# Designing a minibinder against ArsD

On one helix of our target sat a phenylalanine, its ring surrounded by hydrophobic side chains from a 71-residue minibinder. That target was ArsD, the arsenical resistance operon trans-acting repressor from Listeriaceae. Every structure here was computed, and the effect of each mutation was inferred from those predictions rather than measured.

Here was the target: MDISYYCSHDNGNIELEVFKSIHNDSFRNAHLVFAGEELNTHLYLKSESDIPFIQNKLVHAELTENGQKVLPIIIVNGMIMRRGGLLSPDELSDLLGIGIAIQIEEP

And here was the starting binder: SRRRIRLRILKPLTPELRRRLEDFRADLEANGGRVPGASISAGTVRDAAGREIAVVEFEAEDPEAYRRLLQ

The two are predicted to dock like this:
Amino acid sequence: MDISYYCSHDNGNIELEVFKSIHNDSFRNAHLVFAGEELNTHLYLKSESDIPFIQNKLVHAELTENGQKVLPIIIVNGMIMRRGGLLSPDELSDLLGIGIAIQIEEP
Amino acid sequence: SRRRIRLRILKPLTPELRRRLEDFRADLEANGGRVPGASISAGTVRDAAGREIAVVEFEAEDPEAYRRLLQ
């Protein structure tokens, strides 16, 4: 499975932090070993580079036609799954077949 | 407040997966169960039907807590 996040910037929200956890090399290796499926992830930030946003023809066309409000764009297996928002933890859990838990601790 | 994100991989245990789990656990113990920015553990549980399930847990460090330590 291939998942690519095309975001304008890193705003530190929980939805993006969950994806970053999935994007971790050690998690993706464990997923390959135990789930038996390769998980390829990419995180692109327009604030860091425009190049990925030009190189992907689907993303470039969306930006040309609709402007930057179309971001974030989520591409799964070469197809746009989401425009203008991130996947929730529950949506990622269902898509990947993994458990996701978020714990908030008071100082 | 601190946020902790835990990812969990659950798979029914087969003889082949048990061997992989044992190898994976041995490698983790050699590294103290840590990788950059996260911790990983691997083991088994039984489901409600009594079947053995391989469980791999991954916990990423909270970036907010890390920034507080640097200040």

The phenylalanine was ArsD's Phe34, part of a helical face that included Phe27, Ala30 and His31. Nearby, the binder's first strand paired, backbone to backbone, with the target strand running from Gly99 to Glu105. Each variant was made from the best design so far and compared with it.

## The paired strands and their surroundings

We began away from the interface with p.Arg68Gln, in the binder's second helix, where the arginine had no lasting contact with ArsD. The predicted effect was neutral, and the starting design stayed. Glutamine made no lasting contact either, which probably explained the indifference.

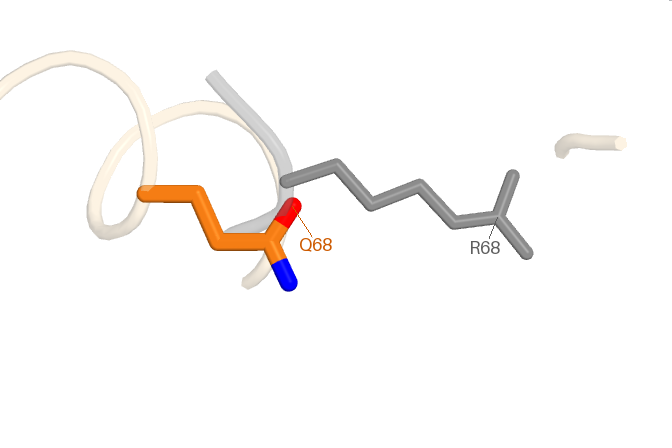
The p.Arg68Gln site, with the old binder overlaid on the new pose, the old side chain gray and the new one orange; target residues, blue in close-ups, were too distant to draw. Dashes in these pictures mark polar contacts in a single prediction; the text goes by what most predictions agree on, which may be fewer bonds.

Next came p.Ile5Leu, in the first strand, where isoleucine rested against target Ile14, Glu17 and Val18. The modelled interface deteriorated sharply, and the binder could no longer be placed with confidence. These side chains are equal in size, so shape was the likely issue: isoleucine branches right beside the backbone, which suits a strand and may have fitted this helical surface more closely.

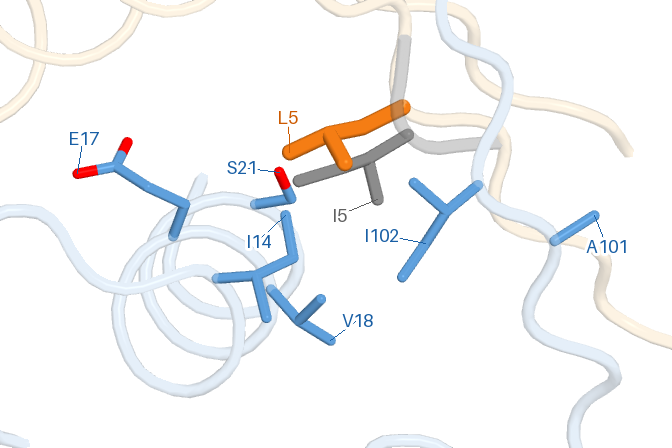
The p.Ile5Leu mutation beside target Ile14, Glu17, Val18 and Ile102.

With p.Arg8Pro, we replaced a residue that lay against target Gly99 and hydrogen-bonded to it through the backbone. This was predicted to impair binding severely, leaving no reliable pose. Proline lacks an amide hydrogen and constrains the backbone, so it probably disrupted the strand pairing.

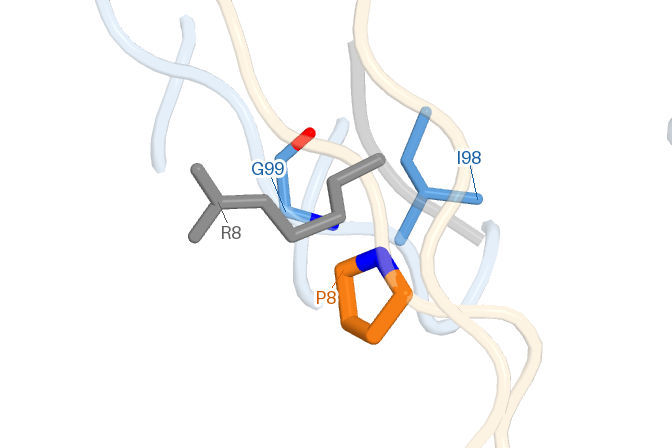
The p.Arg8Pro variant overlaid on the earlier pose, near target Ile98 and Gly99.

## The target's helices

One variant combined p.Ile9Phe and p.Phe58Met. Binder Ile9 had touched target Phe27, Ala30 and His31, while Phe58, in the binder's third strand, had met Asn24, Ser26 and Phe27. The predicted effect was strongly negative, with no dependable arrangement of the chains. Both mutations altered side chains next to target Phe27, and this variant could not tell us which was responsible.

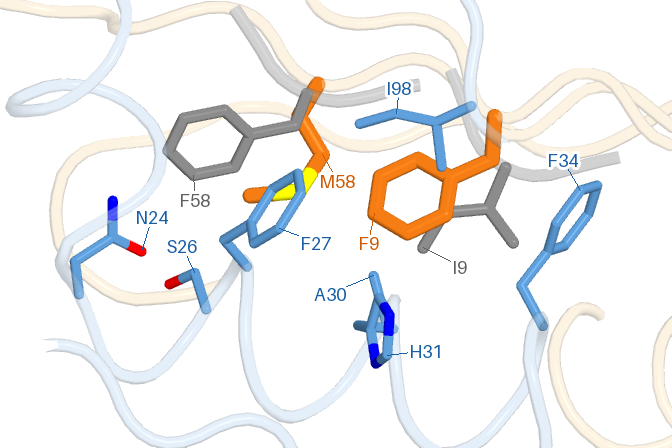
The p.Ile9Phe and p.Phe58Met mutations among target Asn24, Phe27, His31 and Phe34.

On its own, p.Phe58Asn replaced that same ring beside target Asn24, Ser26 and Phe27. The modelled interface deteriorated greatly, and the binder's placement became uncertain. A small polar amide presumably could not supply the ring's broad packing surface.

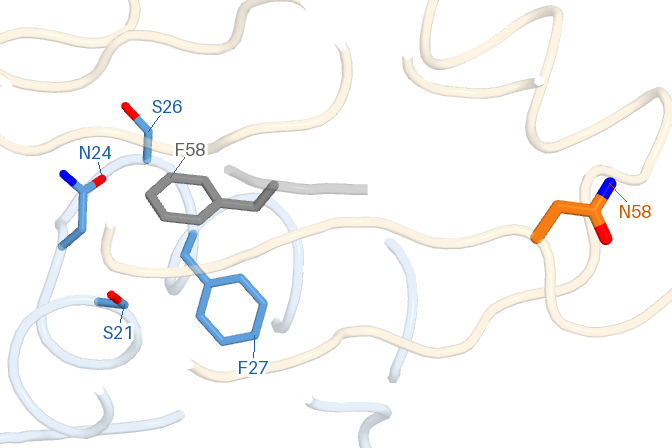
The p.Phe58Asn variant overlaid on the earlier pose, with target Ser21, Asn24, Ser26 and Phe27.

In the binder's first helix, p.Arg20Ser removed an arginine that leaned on target Val33 and hydrogen-bonded to its backbone. Predicted binding was essentially unchanged, and the mutation was not kept. Serine only grazed Val33 and Phe34, suggesting that the hydrogen bond had been dispensable.

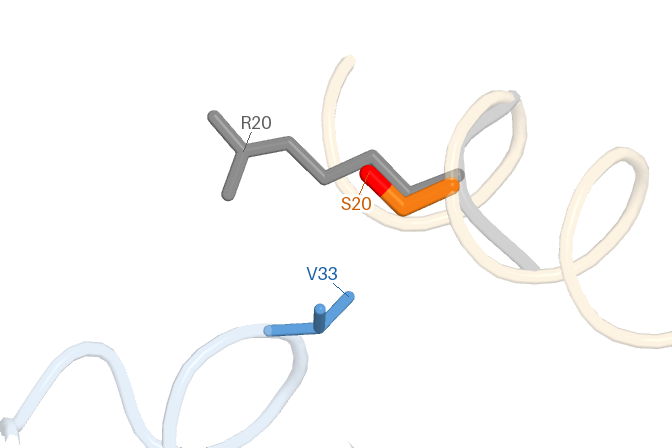
The p.Arg20Ser mutation next to target Val33.

Then p.Ile5Met arrived together with p.Val35Ala. The isoleucine had contacted target Ile14, Glu17 and Val18, and the valine, in a binder loop, had touched Ser26. The pair was predicted to impair binding heavily, and no convincing pose emerged. Flexible methionine may have been a poor substitute for isoleucine, although the loop mutation could also have contributed.

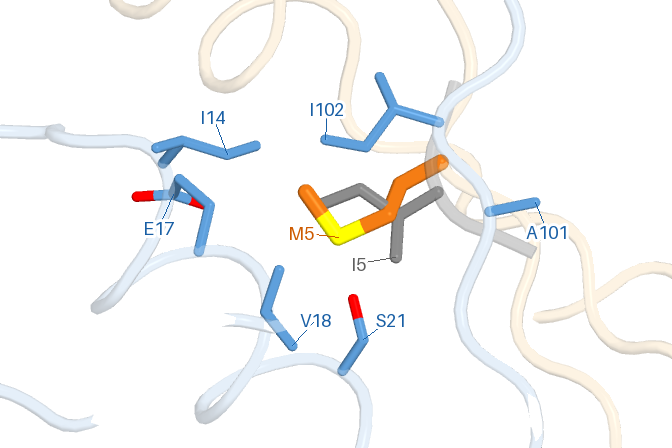
The p.Ile5Met mutation with target Ile14, Glu17, Val18 and Ser21.

The mutation p.Phe24Trp enlarged a ring in the binder's first helix that sat against target Ala30 and Phe34. Its predicted effect was negative. Tryptophan kept the same partners, so the contacts offered no explanation, though its bulk may have been awkward here.

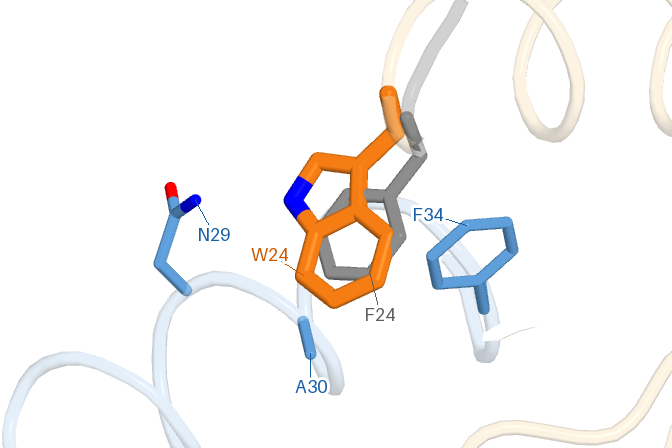
The p.Phe24Trp mutation near target Asn29, Ala30 and Phe34.

Still on the starting design, p.Val55Glu and p.Val56Leu changed neighbours in the third strand. Val55 had no steady partner, whereas Val56 touched target Phe34. Together they were predicted to improve binding, and this became the best design so far. Leu56 reached both Ala30 and Phe34, while Glu55 only brushed Phe34. Elsewhere, binder Arg3 gained a salt bridge to target Glu17, and binder Ile9 traded Ala30 for Phe34. The longer leucine plausibly filled space against the helix, but neither mutation was tested alone.

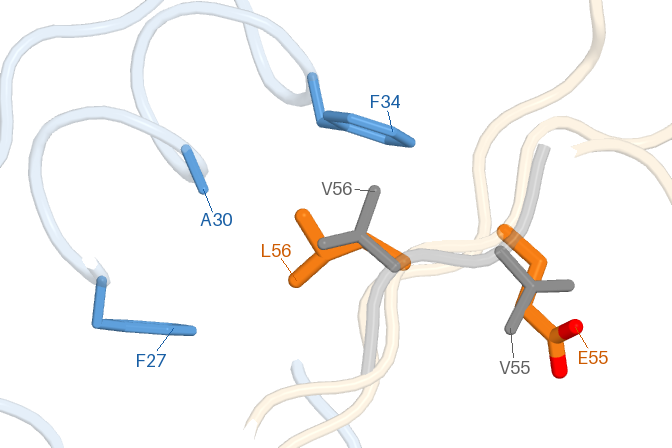
The p.Val55Glu and p.Val56Leu mutations with target Phe27, Ala30 and Phe34.

On that background, p.Asp27Trp changed a position in the binder's first helix that had no persistent target contact. The modelled interface deteriorated. Tryptophan found no partner either, so any cause was probably indirect. Target Glu17 lost its salt bridge and acquired a like-charged neighbour in binder Glu64, although binder Arg67 and target Lys20, also alike in charge, moved apart.

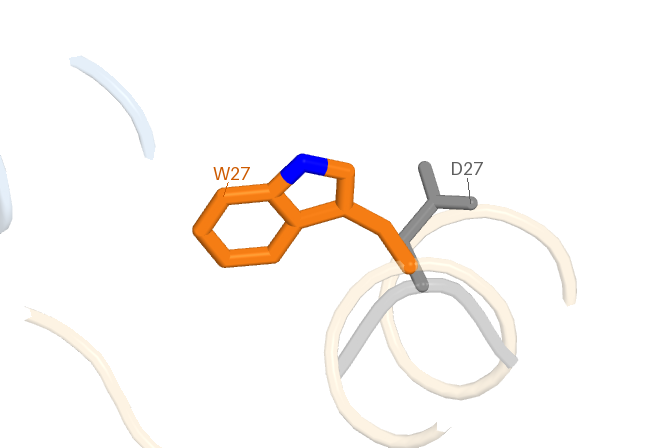
The p.Asp27Trp mutation, with no target residue near enough to draw.

We then met p.Ile9Phe alone, in a design where the isoleucine touched target Phe27, Phe34 and Ile98. The predicted effect was strongly positive, and Phe9 joined Glu55 and Leu56 in the best design so far. Its ring lay against target Phe27, Ala30, His31 and Phe34, probably filling the space that the small alanine left among aromatic neighbours. The earlier setback with this mutation might therefore have come from p.Phe58Met, or from the absence of Glu55 and Leu56.

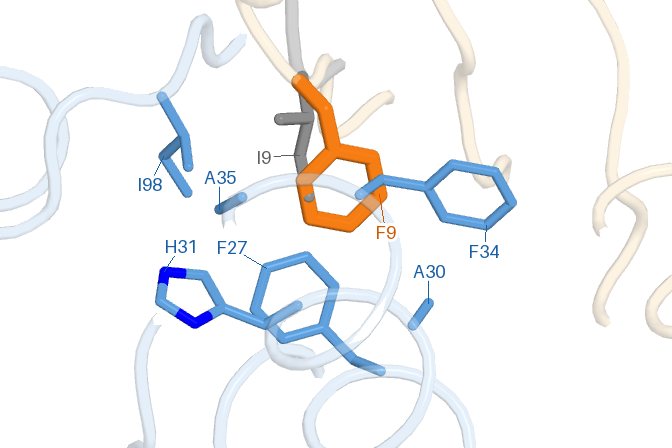
The p.Ile9Phe mutation among target Phe27, Ala30, His31 and Phe34.

## Along the binder's first strand

Near the start of the strand, p.Arg3Ile removed the arginine that formed the salt bridge with target Glu17. The modelled interface held about level, and arginine stayed. Isoleucine made only glancing contact with target Ile14 and Gln103. New hydrogen bonds, from binder Ser1 to Glu106 and binder Arg4 to Gln103, may have offset the lost charge pair.

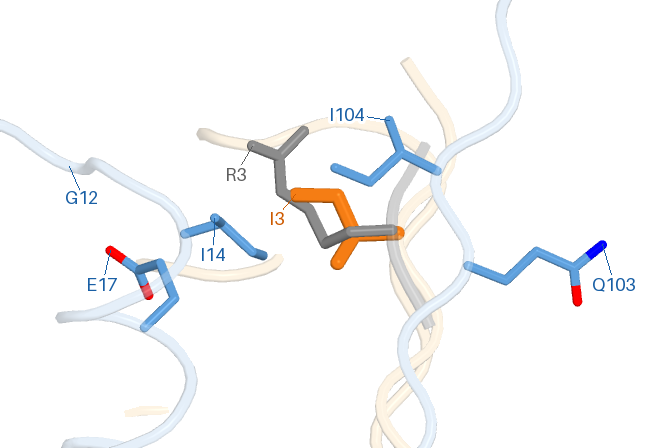
The p.Arg3Ile mutation near target Ile14, Glu17 and Gln103.

Another variant paired p.Ile5Ser with p.Phe24Leu. Binder Ile5 had rested on target Ile14, Glu17 and Val18, and binder Phe24 by now lay against Ser26 and Ala30. The predicted effect was severely negative, and the complex had no trustworthy pose. Losing hydrophobic bulk at position 5 was a plausible cause, given its earlier sensitivity, but we could not separate that from losing the ring at position 24.

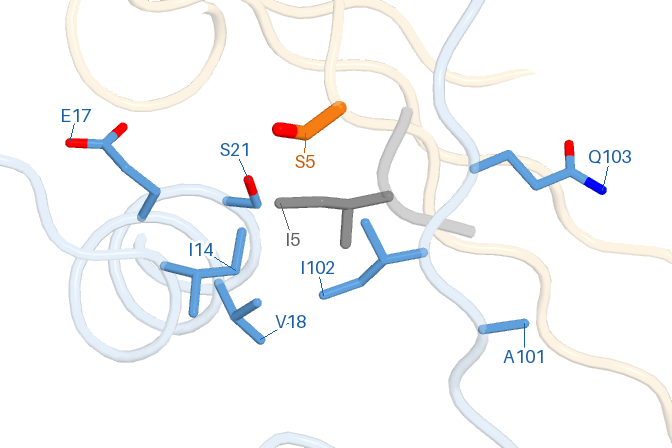
The p.Ile5Ser mutation beside target Ile14, Glu17, Val18 and Ile102.

With p.Arg8Trp, we returned to the arginine paired with target Gly99. Predicted binding hardly moved, so the mutation was not carried forward. Tryptophan preserved the backbone hydrogen bond and spread across target Gly99, Ile100 and Ala101. Set beside the proline result, this suggested that the backbone mattered more here than extra side-chain contact.

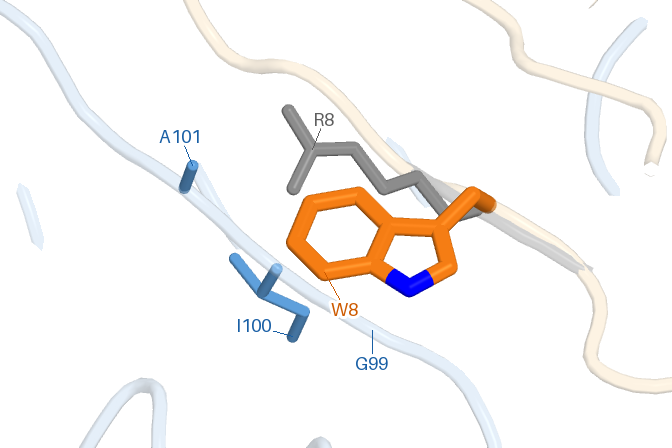
The p.Arg8Trp mutation alongside target Gly99, Ile100 and Ala101.

Next door, p.Phe9Leu removed the ring nestled among target Phe27, Ala30, His31 and Phe34. The modelled interface deteriorated drastically. Leucine kept Phe27 and Phe34 but exchanged the others for Ile98 and Ile100, and the binder shifted. Its strand slipped by two residues, so that binder Arg4 paired with target Glu105 and Arg6 with Gln103. The ring had apparently filled this site better than leucine or isoleucine, and may have helped hold the strands in register.

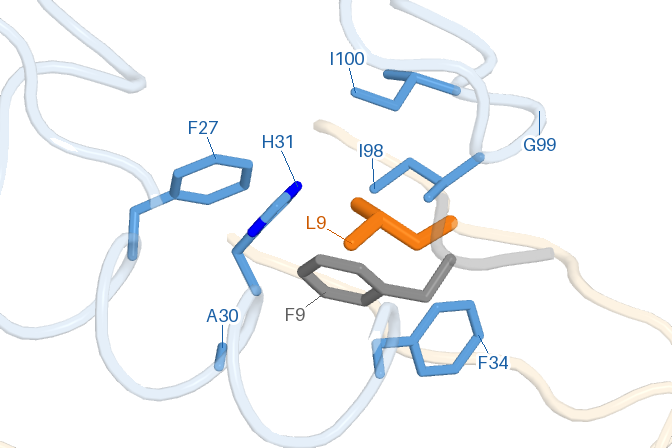
The p.Phe9Leu mutation with target Phe27, His31, Phe34, Ile98 and Ile100.

The mutation p.Leu7Phe replaced a leucine that touched target Ser21, Phe27 and Ile100. Its predicted effect was neutral, and leucine was retained. The ring kept those partners and added Ile22, while binder Leu56 lost contact with target Ala30. There seemed to be room for a larger hydrophobic group, but little to gain from it.

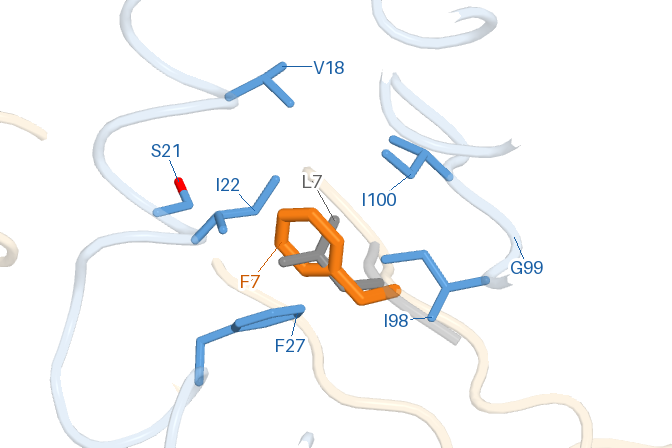
The p.Leu7Phe mutation among target Ser21, Ile22, Phe27 and Ile100.

With p.Arg3Asn, the salt-bridge partner of target Glu17 was replaced again. This was predicted to impair binding. Asparagine only skimmed target Gln103 and Ile104. Isoleucine had given up the same salt bridge without penalty, so charge alone could not explain the result; asparagine's weaker preference for strands may have contributed.

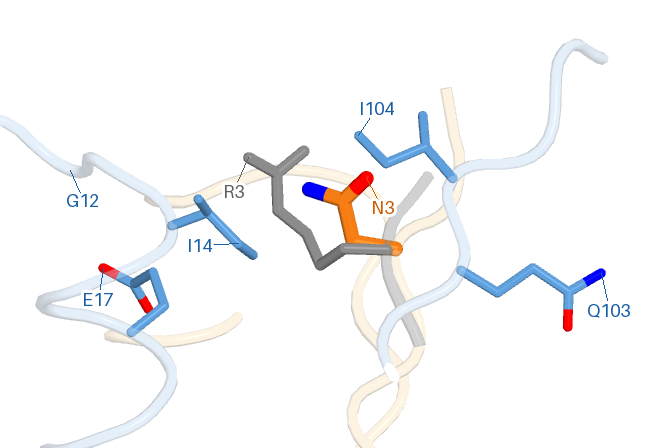
The p.Arg3Asn mutation near target Glu17, Gln103 and Ile104.

## The interface as a whole

The best design overall carried p.Ile9Phe, p.Val55Glu and p.Val56Leu. Its interface was predicted with confidence and was greatly improved over the starting model.

Its sequence was: SRRRIRLRFLKPLTPELRRRLEDFRADLEANGGRVPGASISAGTVRDAAGREIAELEFEAEDPEAYRRLLQ

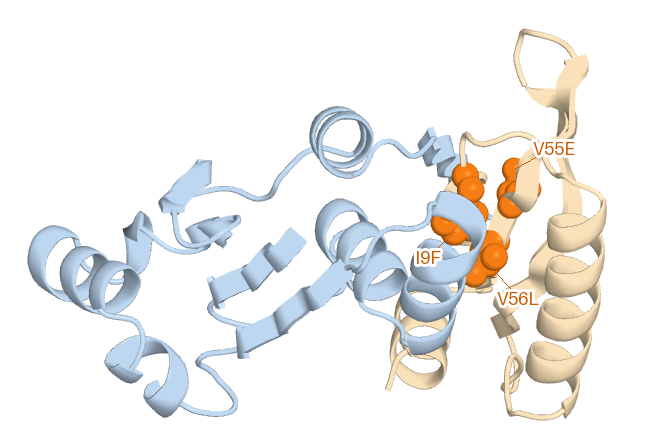
The final complex, with ArsD pale blue, the binder pale orange and the side chains that differed from the start as orange spheres.

So what did this target want from a binder? The predictions favored a strand whose positions 2, 4, 6 and 8 paired with the target backbone from Glu105 to Gly99. On that strand, they favored isoleucine at 5, leucine or phenylalanine at 7 and, most clearly, phenylalanine at 9, set among target Phe27, Ala30, His31 and Phe34. Around it, they favored phenylalanines at binder positions 24 and 58, and leucine at 56 in company with glutamate at 55.

There was some latitude, since binder position 3 accepted arginine or isoleucine, position 8 arginine or tryptophan, and position 20 arginine or serine. The predictions argued against proline in the paired strand, asparagine at 3 or 58, tryptophan at 24 or 27, and even the seemingly mild choice of leucine at 5 or 9.